Designing a nanobody against a DUF5329 family protein

This site asks a binder to handle greasy and charged surfaces side by side. On the target, a DUF5329 family protein from Spartinivicinus, hydrophobic helix residues lie among acidic ones, next to a loop with basic side chains and exposed backbone. Covering the hydrophobic parts risks taking water away from polar groups that then need new partners.

The target sequence, which may be one domain of the protein, is: MDSMINRWVLLVASMFVLVSPTQASEQFANEVRYLKQQVKDTHCRFLYNGKQYQPAAMLDYIERKQTVFKDDISNAEEFIVLTASRSAKTGQPLKIQCPGKPAMKTKGWLLDKLQTYRLMSQSVAN

The starting nanobody is: EVQLVESGGGVVQPGGSLRLSCVASRITSPLNFTAWYRQTPGNQRDWLATIFKSRKKSYADSVKGRFTVSRDNAKNTVYLQMNSLRPEDTALYYCRDLWDDYWGQGTLVTVSS

Structure prediction before any mutation:
């Protein structure tokens, strides 16, 4: 009389289909896409080595760095640090200056955007 | 508190070699994005070399071919091998964590005949 055991075995088997690794890689890709879009769409200017750069030049810089450092980037924080935060050679920080505001580090600006995106994604999932 | 600790400095004759080490005083994160700098009195710190998580390396022109940066992940330690040392290499040498922007206290290298 072991019909109860068979029902438990079926329940245990169904519990192993929980998480798709595709969701984690899509989240990373979506976060990077969002961050690049924030750079592309901003009215701010980027400051490096005493020069100003428009968003298009900064996005091109980020994409070149992403290709160079692809083996070192596995999450959005590593993307921000390695592509947009500072020169790897000198350690000099990249900065962003929005109209009417003091310059700030691009690392902090992008981390704030990432936090906003994650909060939006949390709110939609609820 | 996290501190980076450099060691291996000392007095050496021209043409000599030294190996500097950089280790975190507390293990909080790997030294995945680490650079070496040096400073003489009254000057800004000069970048020398950077090593990445993938062990990709970059060097300042002034030290290419003489200095080699490396990392031992098991020991969470970054090294700077300095060969063919010259009197102008006399400086205080620092490691820097570029991920969280921590500096070490420095180790003195003196190259004199």
């Amino acid at each position: 009389m072991d019909s109860m055991i068979n029902r438990w075995v079926l329940l245990v088997a169904s519990m192993f289909v929980l998480v798709s690794p595709t969701q984690a890689s899509e989240q990373f890709a979506n976060e990077v896409r969002y961050l690049k879009q924030q750079v592309k769409d901003t009215h701010c200017r980027f400051l490096y080595n005493g020069k100003q750069y428009q968003p298009a030049a900064m996005l091109d810089y980020i994409e070149r760095k992403q290709t160079v450092f692809k083996d070192d980037i596995s999450n959005a924080e590593e993307f921000i640090v390695l592509t947009a935060s500072r020169s790897a050679k000198t350690g000099q920080p990249l900065k962003i200056q929005c109209p009417g505001k003091p310059a700030m580090k691009t690392k902090g600006w992008l981390l704030d955007k990432l936090q906003t995106y994650r909060l939006m994604s949390q709110s939609v999932a609820n | 508190e996290v501190q980076l600790v450099e060691s291996g400095g000392g007095v050496v004759q021209p043409g000599g070699s030294l190996r500097l080490s950089c280790v975190a005083s507390r293990i909080t994160s790997p030294l995945n994005f680490t650079a070496w700098y040096r400073q003489t009195p009254g000057n800004q710190r000069d970048w020398l070399a950077t090593i990445f998580k993938s062990r990709k390396k970059s060097y300042a022109d002034s030290v290419k071919g003489r200095f080699t940066v490396s990392r031992d992940n098991a020991k969470n330690t970054v090294y700077l091998q300095m060969n063919s040392l010259r009197p102008e290499d006399t400086a205080l040498y620092y490691c820097r964590d570029l991920w969280d922007d921590y500096w070490g206290q420095g180790t003195l290298v003196t190259v004199s005949s």

All structures and binding outcomes here are computed rather than measured. Residues are numbered sequentially along each chain, without an antibody numbering scheme. Mutations are always in the binder, and each round starts from the running best.

Round 1 makes Phe52Thr in CDR2 and Asp100Asn in CDR3. Phe52 rests on the target's Phe69, while Asp100 only grazes its Lys107. In terms of binding, the pair presumably makes the binder superior to the starting design, and both are kept. Thr52 retains the Phe69 contact and adds packing and a hydrogen bond with target Asp72, while Asn100 stays peripheral. A hydroxyl suits an acidic neighbor, though the credit cannot be divided between the mutations.

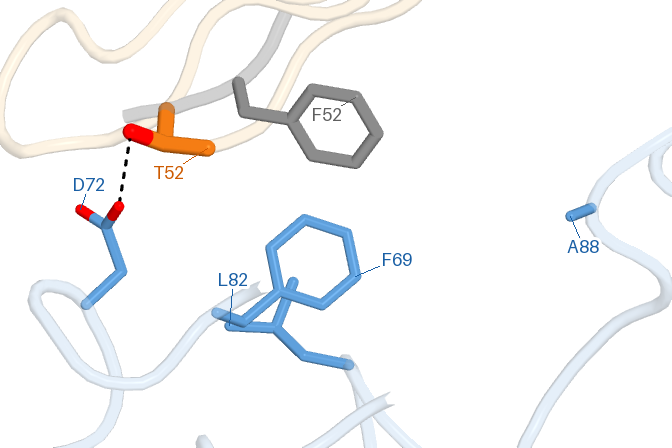
Phe52Thr, with the old side chain in gray, the new one in orange, and target Phe69, Asp72, Leu82 and Ala88 in blue. The close-ups each come from a single predicted structure, whose polar contacts are dashed; a bond that most other predictions lack is treated as absent in the text.

Round 2 tries Phe33Ser in CDR1 with Ser54Gly in CDR2. Phe33 lies against the target's Asp72, Glu78 and Leu82, and Ser54 hydrogen bonds to its Asp72 through both backbone and side chain. The predicted result is a large loss relative to the running best. No reliable binding pose emerges, perhaps because an aromatic surface and a hydroxyl disappear together.

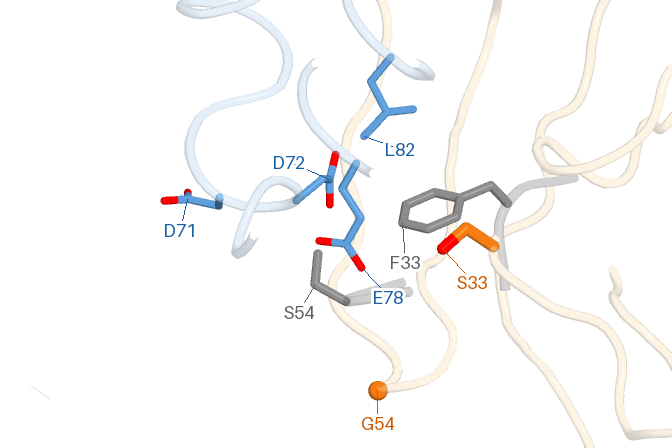
Phe33Ser and Ser54Gly, with target Asp71, Asp72, Glu78 and Leu82.

Round 3 combines Ser54Lys with Asp101Asn in CDR3. Ser54 holds target Asp72, and Asp101 forms salt bridges with target Arg86 and Lys107. Relative to the running best, this variant is predicted to bind far worse. The model cannot place it with confidence. Losing either the short hydrogen bond donor or the negative charge could be responsible.

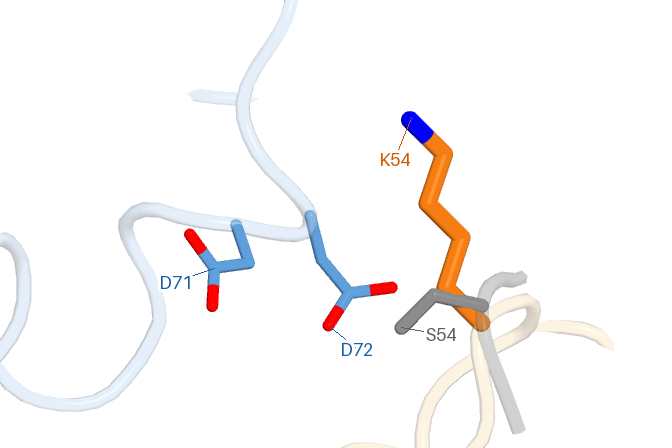
Ser54Lys, with target Asp71 and Asp72.

Round 4 makes Asn32Leu at a CDR1 position with no consistent target contact. The leucine form is predicted to perform better than the running best and is carried forward. Leu32 has no consistent contact either, so the contacts do not explain the gain.

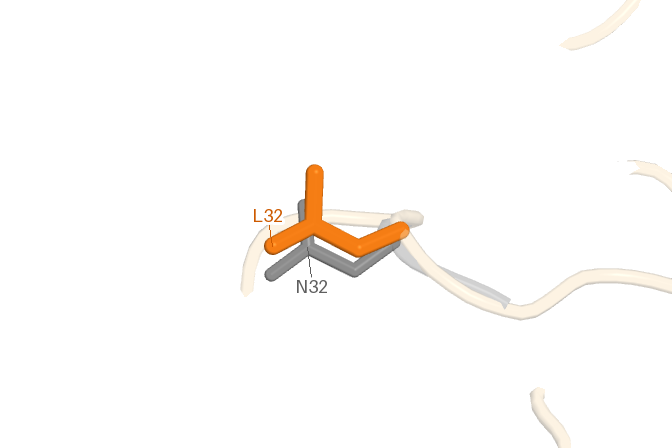
Asn32Leu, with no target residue near enough to be drawn.

Round 5 evaluates Leu98Met in CDR3, where leucine packs on target Arg86 and hydrogen bonds to it through the backbone. The result is a predicted looser binder than the running best. Met98 keeps the packing but loses the hydrogen bond. The binder's Tyr37 stops packing on target Thr90, and its Trp47 trades a hydrogen bond with target Lys89 for one with Ala88. In this background, methionine seems to unsettle the fit along the target loop.

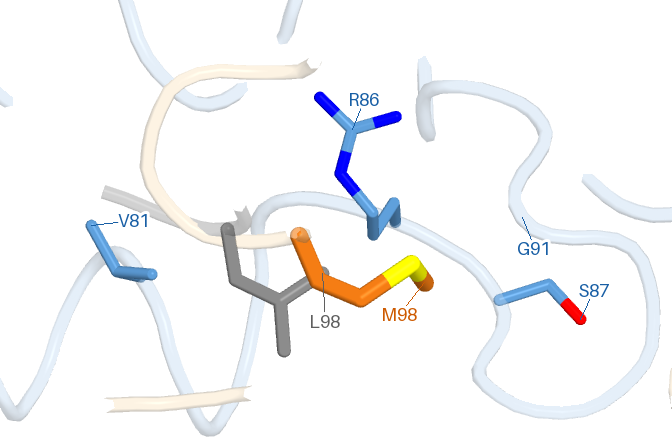
Leu98Met, with target Val81, Arg86, Ser87 and Gly91.

Round 6 makes Lys56Trp in CDR2, replacing a lysine that hydrogen bonds to the backbone of target Val68. This presumably makes the binder superior to the running best, and it is kept. Trp56 packs on the target's Val68, Phe69 and Ala88. The pose shifts, taking the binder's Phe33 off target Asp72 and onto Val81 and Ala88. The broad indole ring probably helps by covering hydrophobic surface on both helix and loop.

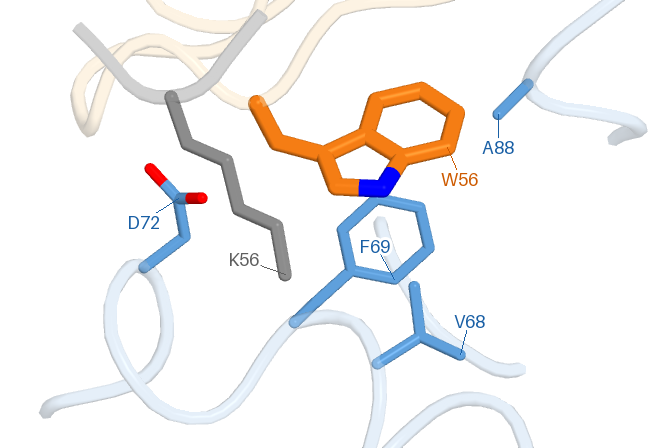
Lys56Trp, with target Val68, Phe69, Asp72 and Ala88.

Round 7 pairs Leu98His with Asp101Pro. Both old residues pack on target Arg86, with Leu98 adding a backbone hydrogen bond and Asp101 a salt bridge. The computed result is a large loss relative to the running best. His98 still touches Arg86 and reaches target Val81 and Lys107, but Pro101 makes no lasting contact. Losing both polar links to Arg86 is a plausible cause, and proline may also distort CDR3.

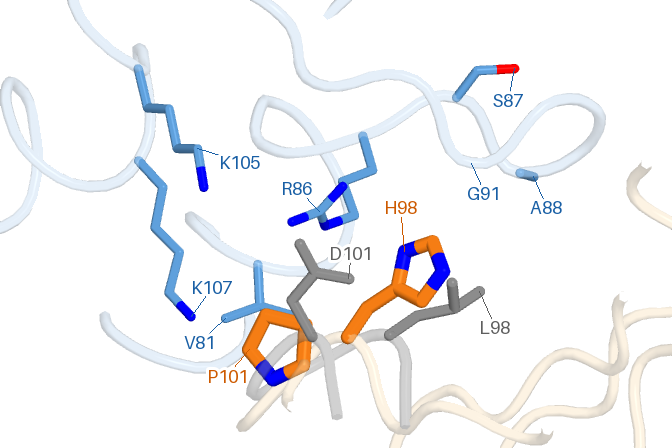
Leu98His and Asp101Pro, with target residues including Val81, Arg86 and Lys107.

Round 8 tries Phe33His and Lys53Arg. Phe33 covers the target's Val81, Leu82 and Ala88, while Lys53 in CDR2 makes a backbone hydrogen bond to its Asp72 and a salt bridge with its Glu78. This variant is expected to bind far worse than the running best. Arg53 preserves both interactions, but His33 keeps only Leu82, and the binder's Trp56 loses target Ala88. Suspicion falls on the smaller, more polar ring, although neither mutation is tested alone.

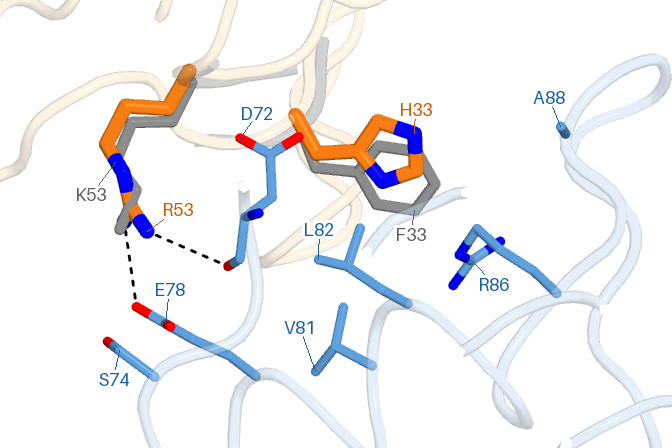
Phe33His and Lys53Arg, with target residues including Asp72, Glu78, Val81, Leu82 and Ala88.

Round 9 combines Leu98Met with Trp99Thr in CDR3. Leu98 engages target Arg86, while Trp99 lies across target Glu77, Glu78 and Val81 and makes a backbone hydrogen bond to Lys107. The double mutant is predicted to perform better than the running best, and both changes are kept. Thr99 retains Val81 and Lys107. Met98 now keeps the Arg86 hydrogen bond and extends to target Ala88 and Gly91, and the binder's Leu32 settles on target Glu78, Val81 and Leu82. Since methionine alone fared worse earlier, removing the bulky Trp99 may let its neighbors seat, though Trp56 has also arrived in the meantime.

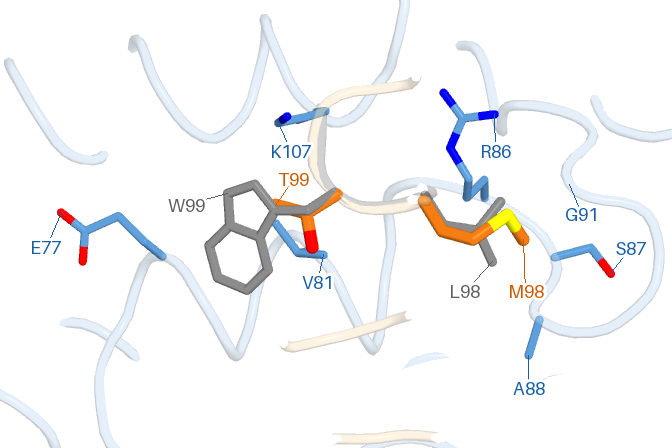
Leu98Met and Trp99Thr, with target residues including Glu77, Val81, Arg86, Ala88, Gly91 and Lys107.

Round 10 evaluates Lys53Gln with Met98Val. Lys53 pairs with target Glu78, and Met98 spans target Arg86, Ala88 and Gly91. The result is a much looser predicted binder than the running best. Gln53 keeps its backbone bond to target Asp72 but cannot form the salt bridge, and Val98 retains only packing on Arg86. Lost charge and shorter reach may both contribute.

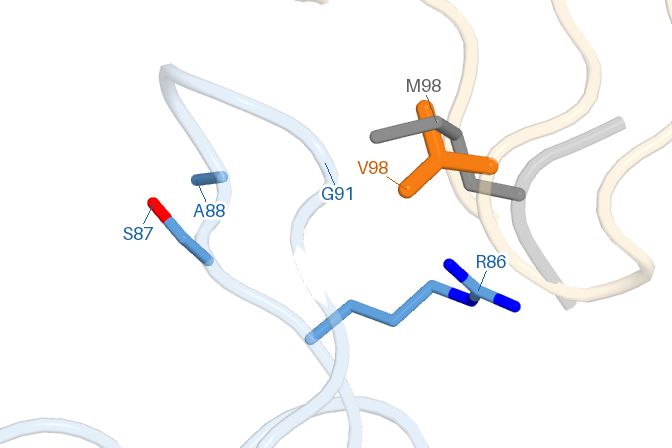
Met98Val, with target Arg86, Ser87, Ala88 and Gly91.

Round 11 makes Phe33Arg, where the ring now sits on the target's Leu82, Arg86 and Ala88. This presumably makes the binder inferior to the running best. Arg33 touches Leu82 and hydrogen bonds to the backbone of target Val81, but the binder's Trp56 and Met98 both lose target Ala88. The phenyl ring appears to support a hydrophobic cluster that a polar side chain cannot maintain.

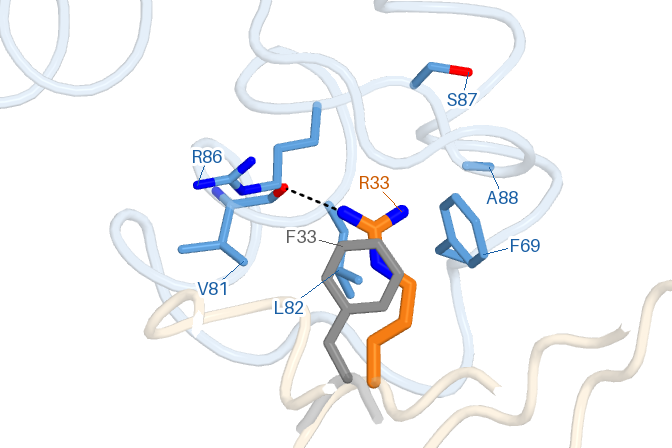
Phe33Arg, with target residues including Val81, Leu82, Arg86 and Ala88.

Round 12 tries Thr99Leu. Thr99 touches target Val81 and hydrogen bonds to target Lys107 through its backbone. The predicted result is a large loss relative to the running best. Leu99 keeps both contacts, but the binder's Leu32 comes away from target Val81 and Leu82. The larger side chain may crowd Leu32, which also lacked these contacts beside Trp99, though this hardly explains the size of the loss.

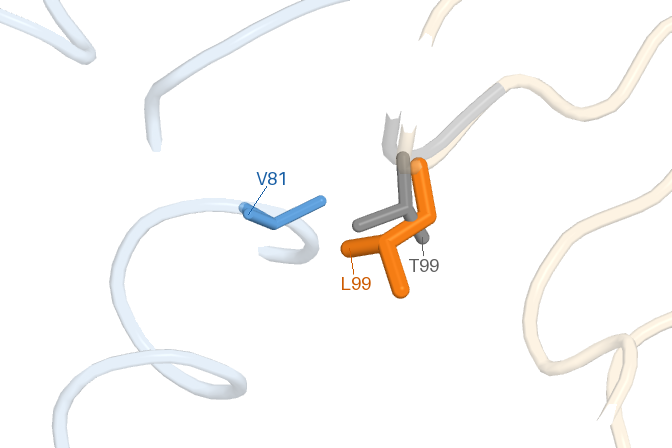
Thr99Leu, with target Val81.

Round 13 makes Leu32Phe, replacing the leucine on the target's Glu78, Val81 and Leu82. Relative to the running best, it is predicted to bind about the same, and leucine stays. Phe32 keeps those contacts and adds target Asp72, but the binder's Lys53 loses its salt bridge to Glu78. The extra packing and the lost charge pair may cancel.

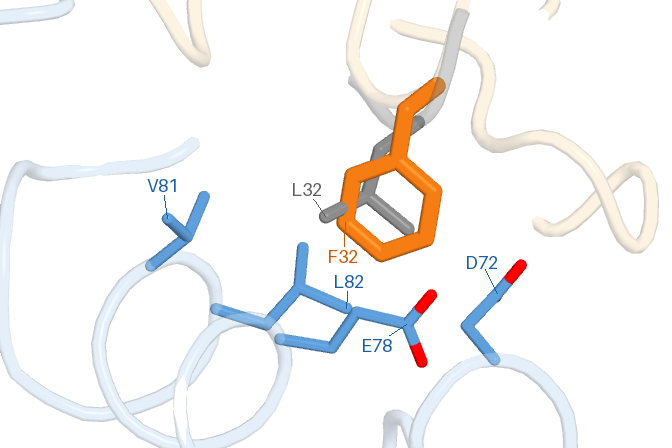
Leu32Phe, with target Asp72, Glu78, Val81 and Leu82.

Round 14 pairs Phe33Glu with Thr99Gly. Phe33 contacts target Leu82, Arg86 and Ala88, and Thr99 contacts target Val81 and Lys107. This form is predicted to perform worse than the running best. Glu33 holds only Leu82 and gains no salt bridge with Arg86, while Gly99 keeps only the backbone bond to Lys107. Both mutations remove nonpolar packing, which likely accounts for the decline.

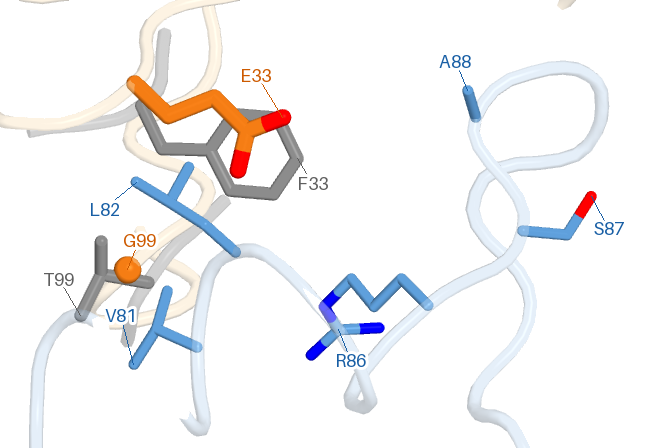
Phe33Glu and Thr99Gly, with target residues including Val81, Leu82, Arg86 and Ala88.

Round 15 evaluates Trp56Lys and Met98Leu, both returns to starting residues. Trp56 covers target Val68, Phe69 and Ala88, and Met98 covers target Arg86, Ala88 and Gly91. The result is expected to be a looser binder than the running best. Lys56 still touches Val68 and Phe69, and Leu98 still holds Arg86, but neither reaches Ala88, suggesting that coverage of that small loop residue matters.

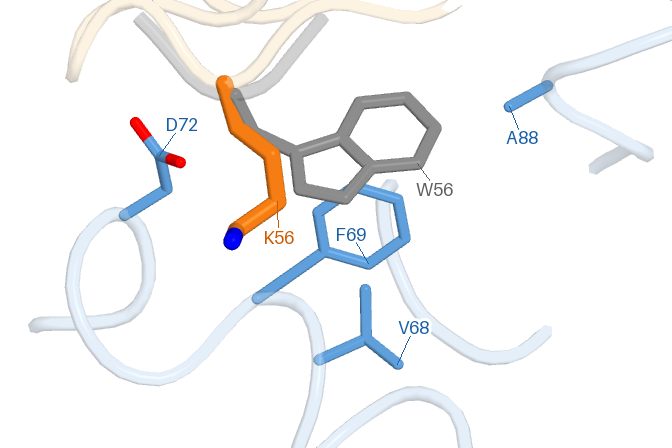
Trp56Lys, with target Val68, Phe69, Asp72 and Ala88.

Round 16 makes Met98Gly, removing the side chain that lies along target Arg86, Ala88 and Gly91. This presumably leaves the binder inferior to the running best. Gly98 merely brushes target Val81 and Arg86, and the backbone hydrogen bond goes too. The side chain probably both fills space and steadies the backbone in this design.

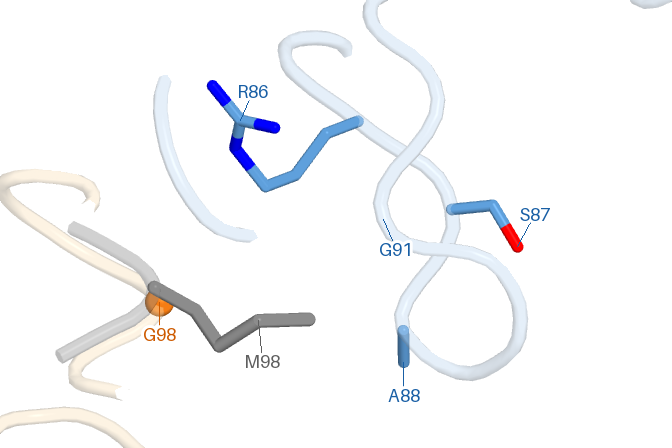
Met98Gly, with target Arg86, Ser87, Ala88 and Gly91.

Round 17 combines Ser54Ile with Arg96Tyr in CDR3. Ser54 touches target Asp71 and hydrogen bonds to Asp72, while Arg96 sits near the like charge of target Arg86. The computed result is a large loss relative to the running best. Ile54 packs on both aspartates but keeps only the backbone bond. Tyr96 packs on Arg86 and hydrogen bonds to it, yet the binder's Met98 loses its own bond there. Either disruption could outweigh any relief from charge repulsion.

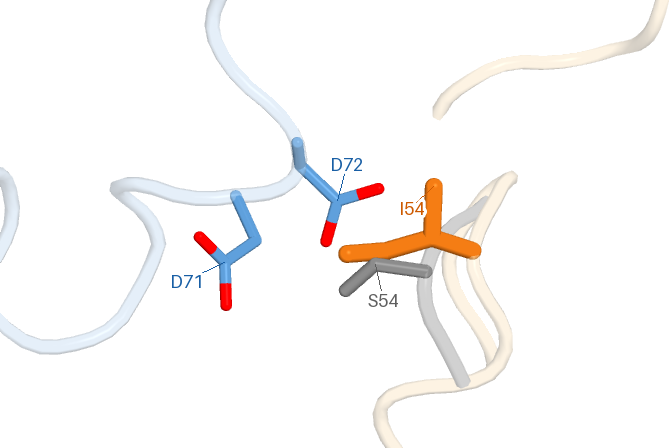
Ser54Ile, with target Asp71 and Asp72.

Round 18 tries Leu32Phe with Arg96Ile. Leu32 rests on target Glu78, Val81 and Leu82, and Arg96 neighbors target Arg86. This variant is predicted to bind far worse than the running best. Phe32 trades Val81 for target Asp72, and Ile96 has no stable contact. The binder's Lys53 loses its salt bridge and its Met98 the backbone bond. Because Leu32Phe alone was neutral, Arg96Ile is the likelier cause, perhaps because arginine helps shape CDR3.

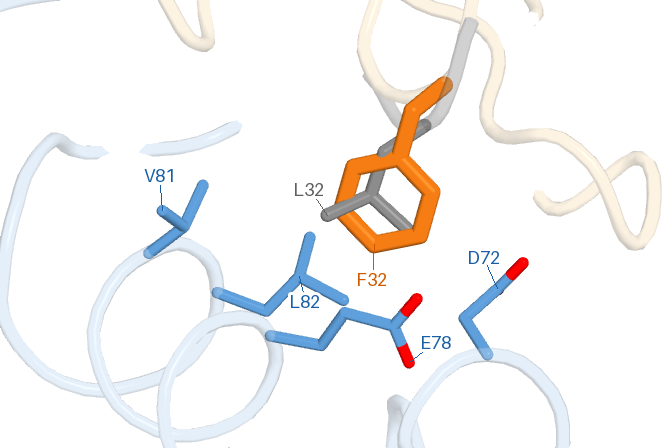
Leu32Phe, with target Asp72, Glu78, Val81 and Leu82.

Round 19 makes Leu32Ile at the same contact with target Glu78, Val81 and Leu82. This form is predicted to perform worse than the running best. Ile32 only skims Glu78 and Leu82. Isoleucine branches closer to the backbone than leucine or phenylalanine, which may keep it from reaching the helix.

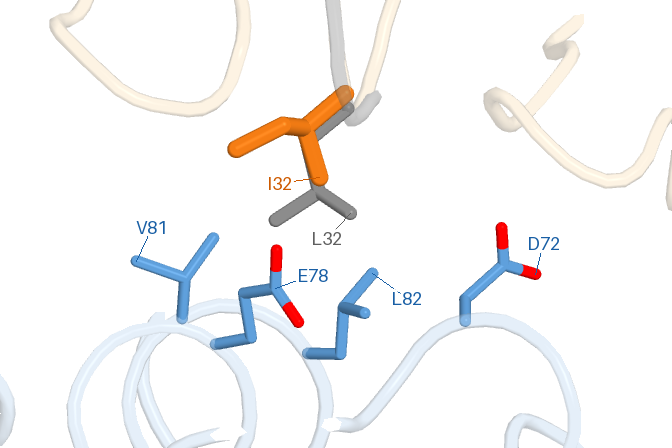
Leu32Ile, with target Asp72, Glu78, Val81 and Leu82.

The best design overall comes from round 9 and carries Asn32Leu, Phe52Thr, Lys56Trp, Leu98Met, Trp99Thr and Asp100Asn. It is predicted to bind far better than the start, with a confidently modelled interface.

Its sequence is: EVQLVESGGGVVQPGGSLRLSCVASRITSPLLFTAWYRQTPGNQRDWLATITKSRWKSYADSVKGRFTVSRDNAKNTVYLQMNSLRPEDTALYYCRDMTNDYWGQGTLVTVSS

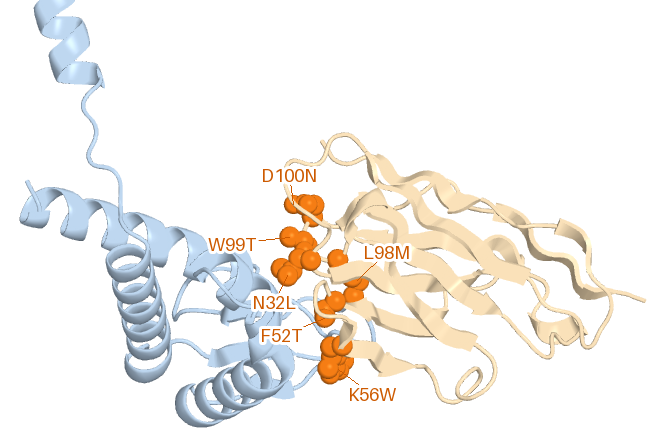
The whole final complex, with the target in pale blue, the binder in pale orange, and side chains that differ from the start as orange spheres.

The predictions favor a binder that covers the target's hydrophobic surface with well-fitted nonpolar side chains. Binder Phe33, Trp56 and Met98 converge on target Ala88, with Trp56 also covering Val68 and Phe69. Leucine or phenylalanine suits binder position 32, against target Val81 and Leu82. Position 99 does best with a compact threonine, the setting in which Met98 is favored.

Around that packing, the favored design gives the target's polar groups partners. Binder Thr52 and Ser54 offer hydroxyls to target Asp72, Lys53 pairs with target Glu78, and Asp101 pairs with target Arg86, although these positions were only changed alongside others. The binder's Tyr37, Trp47 and Thr50, never mutated, hydrogen bond to the backbone of the target loop.

The predictions argue against polar or charged replacements for binder Phe33, isoleucine at 32, glycine at 98 and leucine at 99. They also advise caution about replacing binder Arg96: it looks misplaced beside the target's Arg86, yet both variants that remove it are predicted to bind far worse.